# Side chains at an interface: a minibinder for a Rho-binding antiterminator

Our target is the Rho-binding antiterminator from Crenobacter, possibly just one domain of it, and our binder is a helical protein of 93 residues.

Target: MAGENMARPLCCKNPVFQESTMSSTYRPVACDYYSELELTCLSRKRCAIHYHDDAGREFETLARITDLVTRDAQEFAVLDDGGEIRLDRLISVDGKRRADYGEE

Starting binder: QQQQQQQQSAKLLMRLAFRLLRKNYRDFLKLVQAFIKQNGIKGLRSEKFQQALQQFLNKHPLQKEYRKFSRKDRRRAVRKIAKLIYRVVKQQQ

Predicted starting complex, target first:
């Protein structure tokens, strides 16, 4: 019976909404990176966008960023294929890696 | 605390300026293309382009919040945006 106590996954595994709550914490991207995204949006350039999902799986798509929007204190890139990517999930856009930016 | 307010103010100003460019994309594109044709791509680094861009942003009355910023702050934002535009245009050369 010790396994039930040692299997403390009740809070981690059983919450049916764990994915949404864990992924809902948004950290704004660096201001200089946001400016790069604004410029990419303005250029209307179809570019490679590398990003990850809530589970950390990586994806790449070729798209134009048509808008940058804010909803519920979170920021998203709107793509011309209909998708949206929360900005903190971006790895790189047009070769501009988010991790390389941090100036405020 | 004052430094944080200045950083948030500069962030807001940059976002307002880019929004004005996006809402007026076709006219903005014509401005950049005409300027390049007349002065070359390197002309985008000039103060002449910065003045043209500032006049473009100041023309659009729907963004009264943008005009509430000081002339000095708006010039600083325009300088940053002009540098970004030059980088993108140069990479597409």
């Amino acid at each position: 019976m010790a396994g039930e106590n040692m299997a403390r996954p009740l809070c981690c595994k059983n919450p049916v909404f764990q994915e949404s709550t864990m992924s809902s914490t948004y950290r704004p991207v660096a201001c200089d990176y946001y400016s790069e995204l604004e410029l990419t949006c303005l250029s209307r350039k179809r570019c490679a966008i590398h990003y990850h999902d809530d589970a950390g799986r990586e994806f790449e798509t070729l798209a134009r960023i048509t808008d940058l929007v804010t909803r519920d204190a979170q920021e998203f890139a709107v793509l011309d294929d209909g998708g949206e990517i929360r900005l903190d999930r971006l790895i790189s856009v047009d070769g501009k890696r988010r991790a390389d930016y941090g100036e405020e | 605390q004052q430094q944080q307010q200045q950083q948030q103010s500069a962030k807001l100003l940059m976002r307002l300026a880019f929004r004005l460019l996006r809402k007026n994309y076709r006219d903005f594109l014509k401005l950049v293309q005409a300027f390049i044709k007349q002065n070359g791509i390197k002309g985008l680094r000039s103060e002449k382009f910065q003045q043209a861009l500032q006049q473009f942003l100041n023309k659009h009355p729907l963004q009264k919040e943008y005009r509430k910023f000081s002339r000095k702050d708006r010039r600083r934002a325009v300088r940053k945006i002009a540098k970004l535009i030059y980088r993108v245009v140069k990479q597409q050369q």

Every structure and outcome here is a computed prediction, and none has been measured experimentally.

The binder starts out against a target helix carrying Y34, E36, E38, L39, C41 and L42. Its helix 1 contributes K11, R15, F18, L21 and R22, its helix 2 contributes Y25 and F28, and its helix 6 contributes L84, R87 and V88. Nonpolar side chains gather around target L39 and L42, while arginines form salt bridges to target E36, E38, D67 and E75.

Each round makes substitutions in the best design so far, which we call the baseline.

## Round 1: Y25R

Binder Y25, in helix 2, rests against target L42 and R44. After Y25R, the binder is predicted to bind far more tightly, and this becomes the baseline.

Arginine keeps both contacts and adds a hydrogen bond to the backbone of L42, which binder R22 now also touches. That bond plausibly helps outweigh the nearby positive charge of target R44.

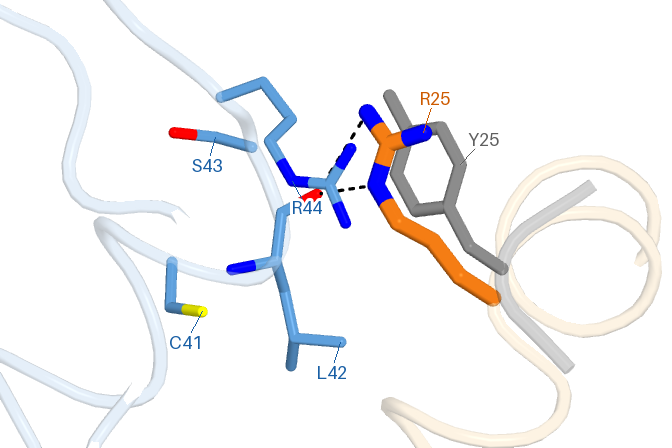
Y25R beside target L42 and R44, with the old side chain gray, the new one orange and target residues blue. Each close-up shows one of several predicted models, with close polar atoms joined by dashes; the description keeps to bonds found in a majority of the models.

## Round 2: R25F/I85F

Binder R25 hydrogen-bonds to the target's L42 backbone, while I85, in helix 6, only grazes target L39. The predicted affinity of R25F/I85F comes out far behind the baseline.

F25 touches target L42 and R44, F85 meets L39, and the binder shifts position. The lost hydrogen bond or the extra bulk at 85 could be responsible.

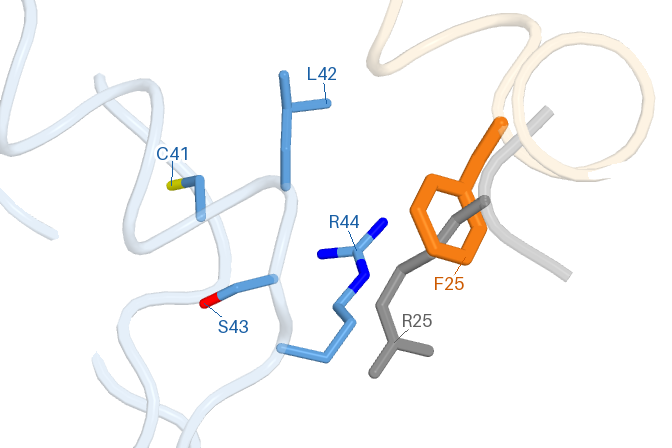
R25F with target C41, L42, S43 and R44.

## Round 3: Q6H/K11N

In helix 1, binder Q6 has no lasting target contact, and K11 lies against target C31. Once Q6H/K11N is introduced, the modelled interaction strengthens, and both substitutions join the baseline.

H6 likewise has no steady partner, and N11 still touches C31. The contacts do not explain the gain, and neither substitution can be credited alone.

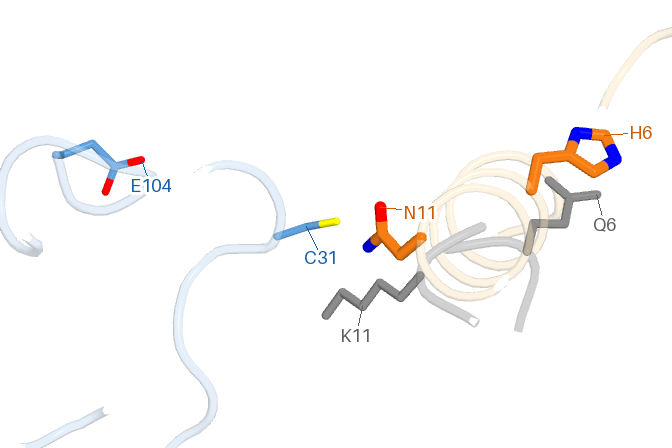
Q6H/K11N with target C31 and E104.

## Round 4: R15D

Let's talk about R15D, in helix 1, where the baseline's arginine leans on target Y34. It is predicted to hurt binding badly.

Aspartate loses that contact and sits near target E38. A short, acidic side chain probably both falls short of the ring and repels the glutamate.

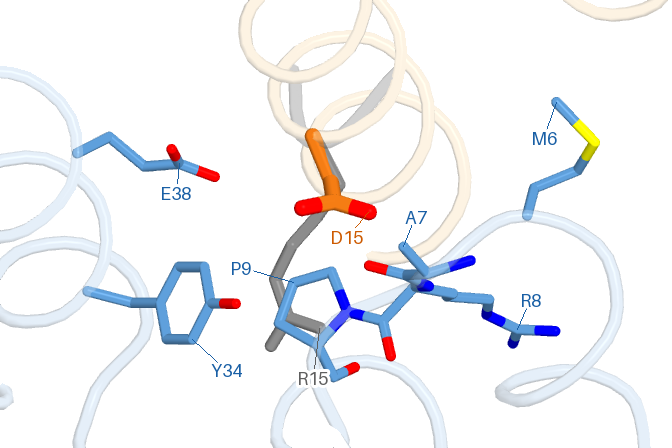
R15D near target Y34 and E38, with the old binder laid onto the new pose.

## Round 5: R25Q

Binder R25 touches target L42 and R44 and bonds to the L42 backbone. After R25Q, the binder is expected to bind much more loosely.

Glutamine keeps the bond and the L42 contact but no longer reaches R44. The hydrogen bond alone is apparently insufficient, even with the like-charge pairing removed.

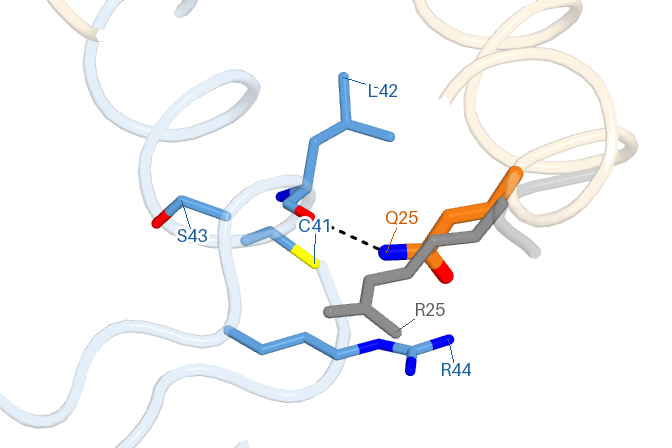
R25Q with target L42 and R44.

## Round 6: F18N

Binder F18, in helix 1, nestles among target S35, E38, L39 and L42. The computed affinity of F18N falls far behind the baseline.

The variant has no reliable placement, so we cannot read its contacts. Small, polar asparagine presumably cannot cover the leucines as the ring does.

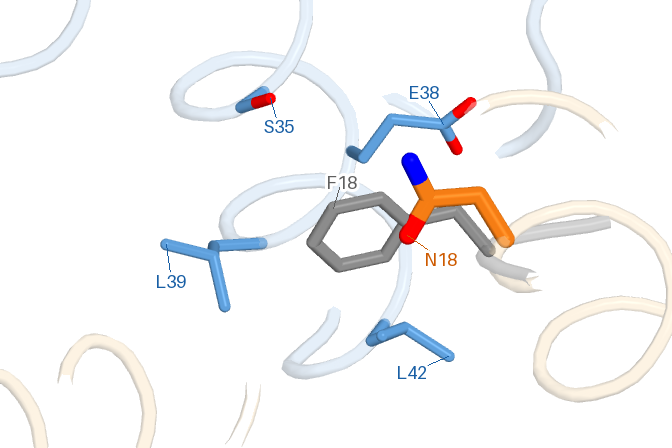
F18N near target S35, E38, L39 and L42, with the variant laid onto the earlier pose.

## Round 7: L21A

Binder L21, also in helix 1, presses against target L42. Once L21A is introduced, the predicted interaction weakens sharply.

Alanine still touches L42, but its methyl group probably buries much less of it. Keeping a contact need not mean keeping its value.

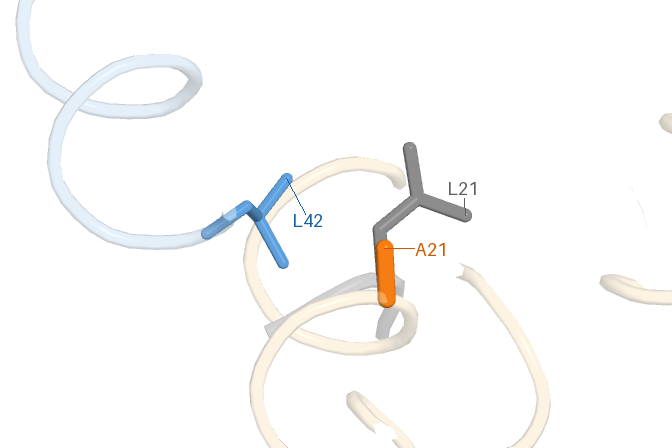
L21A beside target L42, with the old binder laid onto the new pose.

## Round 8: L21M/R22H

Let's talk about L21M/R22H. Binder L21 touches target L42, while R22 lies along E38, C41 and L42 and forms salt bridges with E38 and D67. The pair is predicted to hurt binding greatly.

M21 still meets L42. H22 retains the packing and hydrogen-bonds to E38, but the salt bridges vanish. Either substitution could account for the loss.

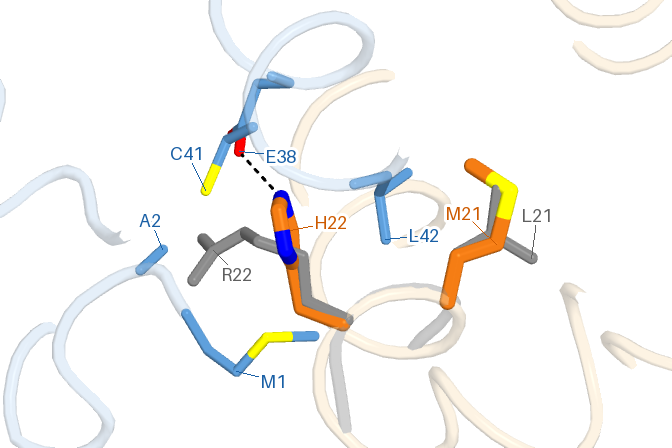
L21M/R22H near target E38, C41 and L42, with the old binder laid onto the new pose.

## Round 9: N11I/R87Y

Binder N11 touches target C31, and R87, in helix 6, pairs with target E36 while lying near positively charged K96. After N11I/R87Y, the binder is predicted to bind more loosely.

I11 stays on C31, Y87 finds no steady partner, and binder Q91 gains a hydrogen bond to K96. Losing the salt bridge may matter, though the substitutions are not tested separately.

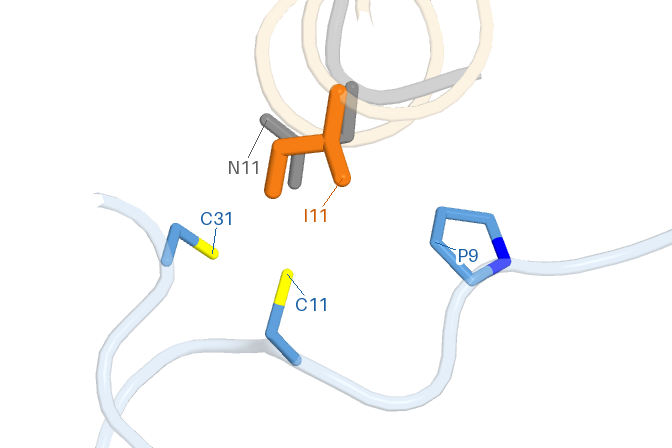
N11I near target P9, C11 and C31, with the old binder laid onto the new pose.

## Round 10: F18H

Binder F18 covers target S35, E38, L39 and L42. The modelled affinity of F18H comes out far behind the baseline.

Histidine touches target Y34, S35 and E38 and hydrogen-bonds to S35, but leaves both leucines. Binder L21 and R22 also lose L42, and new contacts form at target V29 and C31. As with asparagine, a polar side chain seems a poor match for this greasy patch.

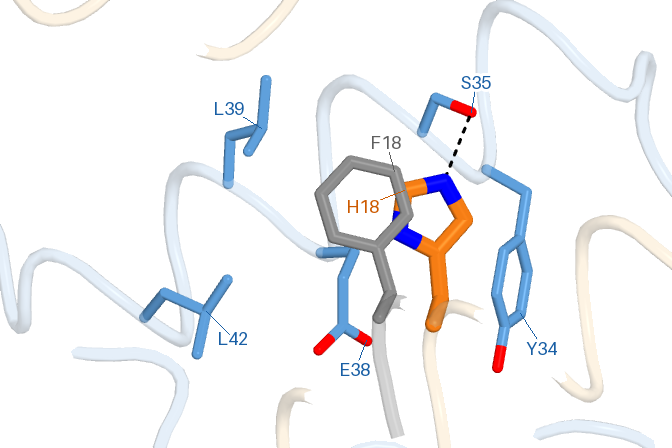
F18H with target Y34, S35, E38, L39 and L42.

## Round 11: R25I

Binder R25 bonds to the target's L42 backbone and rests on L42 and R44. Once R25I is introduced, the computed interaction weakens, though less severely than with glutamine.

Isoleucine touches both residues but cannot make the hydrogen bond. Of the side chains tried here, only arginine combines that bond with the R44 contact, which may explain its advantage.

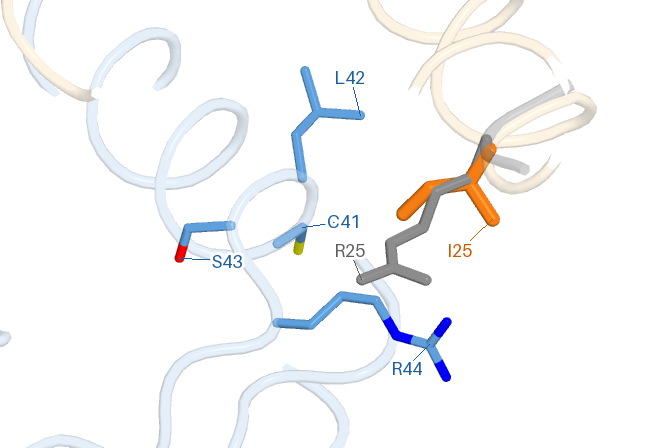
R25I with target L42 and R44.

## Round 12: F28R

Let's talk about F28R, in helix 2, where phenylalanine sits against target L42. It is expected to hurt binding severely.

No trustworthy arrangement of the complex emerges. A charge probably disrupts the nonpolar cluster around L42, and may unsettle the binder's own fold.

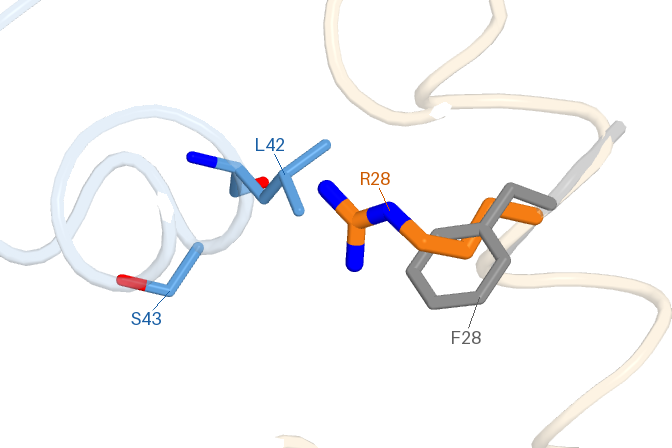
F28R near target L42 and S43, with the variant laid onto the earlier pose.

## Round 13: R22M

Binder R22 forms salt bridges with target E38 and D67 and touches C41 and L42. After R22M, the binder is predicted to bind far more loosely.

Its position on the target becomes uncertain. Methionine offers length, but likely lacks the polar tip that this acidic spot calls for.

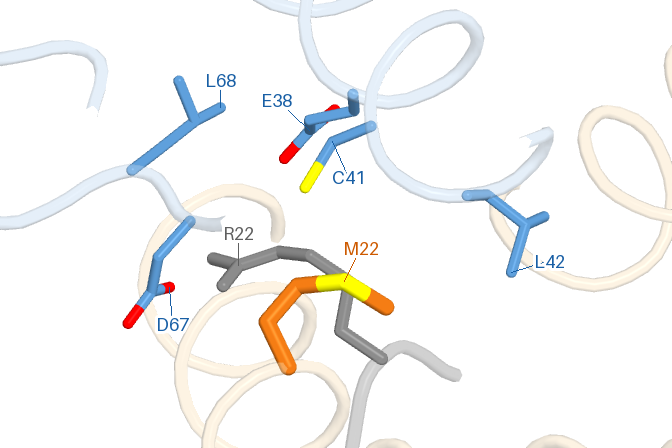
R22M with target E38, C41, L42 and D67.

## Round 14: V88I

Binder V88, in helix 6, touches target L39. The predicted affinity of V88I comes out about even with the baseline, which keeps valine.

Isoleucine also reaches target S43 and K45, and binder Q7 and Q91 gain hydrogen bonds to target E104 and K45. However, binder F18 loses L39, so gains and losses may cancel.

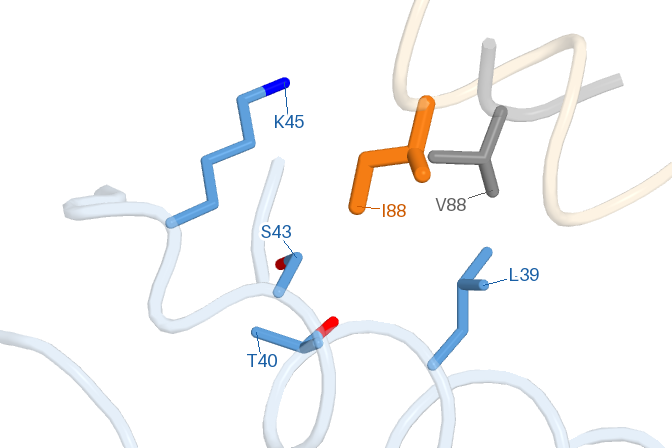
V88I with target L39, T40, S43 and K45.

## Round 15: V88F

Binder V88 again starts against target L39. Once V88F is introduced, the modelled interaction strengthens, and we carry it forward.

The ring spans target L39, T40 and S43. Binder L12 meets target P9, while binder Q91 and Q92 hydrogen-bond to target K96 and K45, respectively. This broader coverage seems to outweigh losing binder L84's contact with L39 and binder R87's salt bridge to E36.

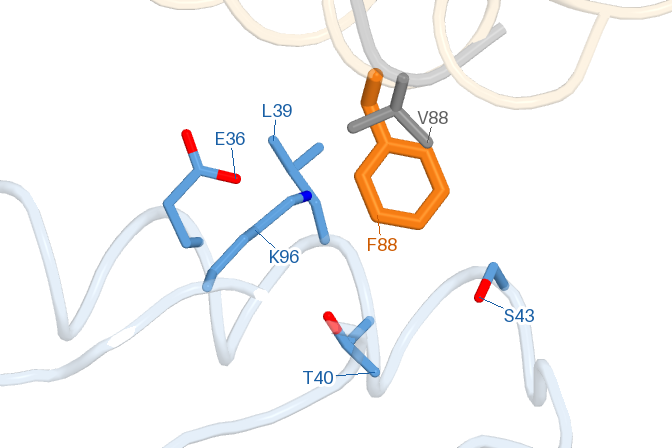
V88F near target L39, T40 and S43, with the old binder laid onto the new pose.

## Round 16: R22Q

Let's talk about R22Q, where arginine pairs with target E38 and D67 and lies on C41 and L42. It leaves predicted binding essentially unchanged, and R22 stays.

Glutamine keeps C41 and L42 and hydrogen-bonds to both the side chain and backbone of E38. With F88 present, at least, these bonds apparently can replace the salt bridges.

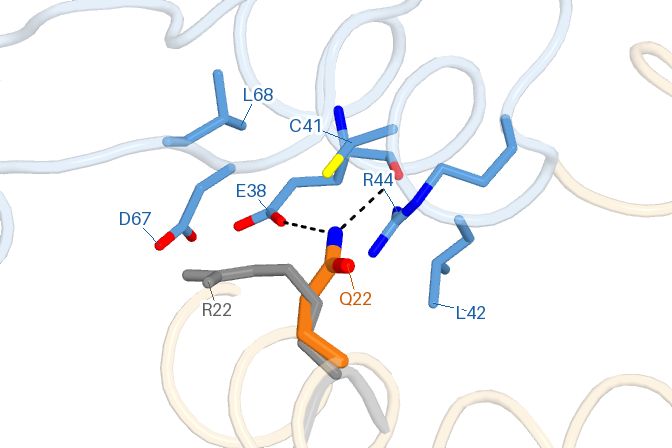
R22Q with target E38, C41, L42 and D67.

## Round 17: K23I

Binder K23, in helix 1, has no persistent target partner. After K23I, the binder is expected to bind much as before, and the baseline stands.

Isoleucine finds no partner either, which probably explains the indifference. Elsewhere, binder Q63 loses target M6 at no evident cost.

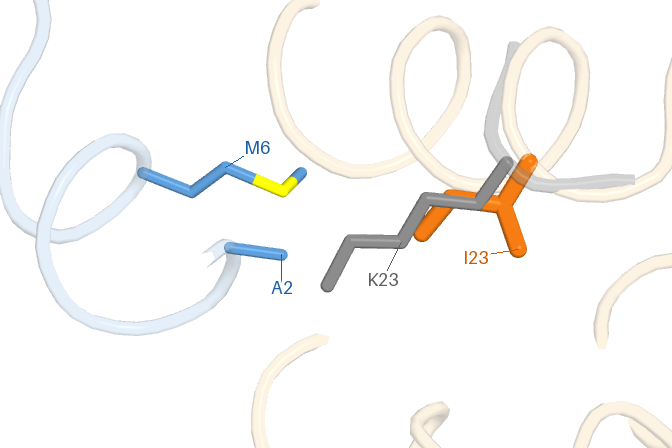
K23I with target A2 and M6.

## Round 18: N11Q/F88W

Binder N11 touches target C31, and F88 covers target L39, T40 and S43. The computed affinity of N11Q/F88W comes out behind the baseline.

Q11 adds target P9 and C11, and binder R25 gains a bond to the target's S43 backbone. But W88 misses T40, binder F18 loses target S35, and binder Q92 loses its bond to target K45. Tryptophan may be too bulky, though N11Q could also be responsible.

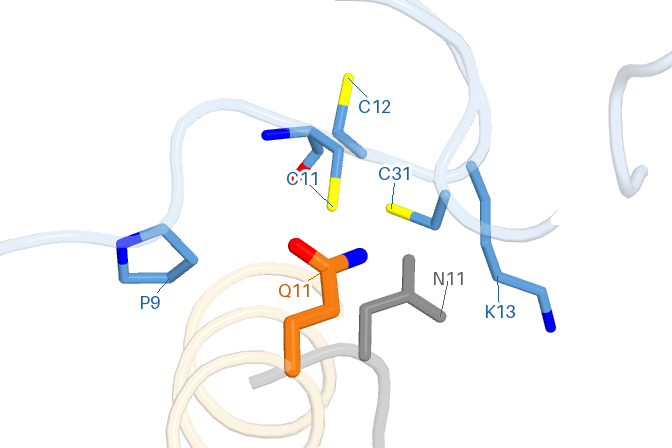
N11Q with target P9, C11 and C31.

## What this target wants

The best design is the round 15 baseline, Q6H/K11N/Y25R/V88F. It has a confidently modelled interface and is predicted to bind far better than the start.

Final binder: QQQQQHQQSANLLMRLAFRLLRKNRRDFLKLVQAFIKQNGIKGLRSEKFQQALQQFLNKHPLQKEYRKFSRKDRRRAVRKIAKLIYRFVKQQQ

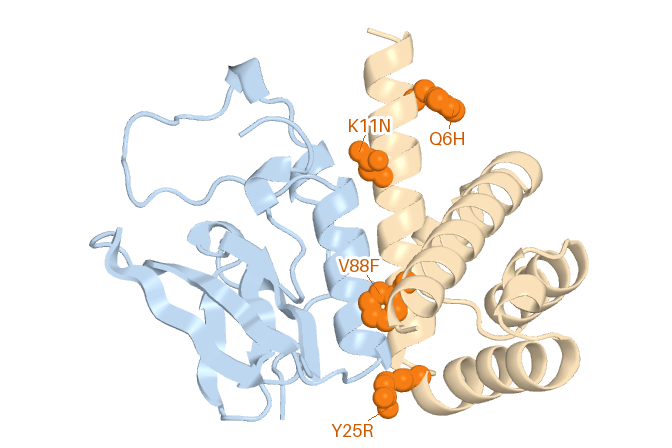
The final complex, with the target pale blue, the binder pale orange and side chains that differ from the start as orange spheres.

The predictions favor a nonpolar center, with binder F18, L21 and F28 around target L42, and phenylalanine at binder position 88 across target L39, T40 and S43.

Around that center, they favor long side chains with polar tips. Binder position 25 does best with arginine, which bonds to the target's L42 backbone while touching R44. Position 22 takes arginine or, in the final background, glutamine to engage target E38. Binder R15 lies on target Y34 and pairs with E75 in the final model. H6 and N11 are supported only as a pair, while position 23 tolerates isoleucine.

The predictions argue against polar or charged residues at binder positions 18 and 28, alanine at 21, aspartate at 15, methionine at 22, and giving up arginine at 25.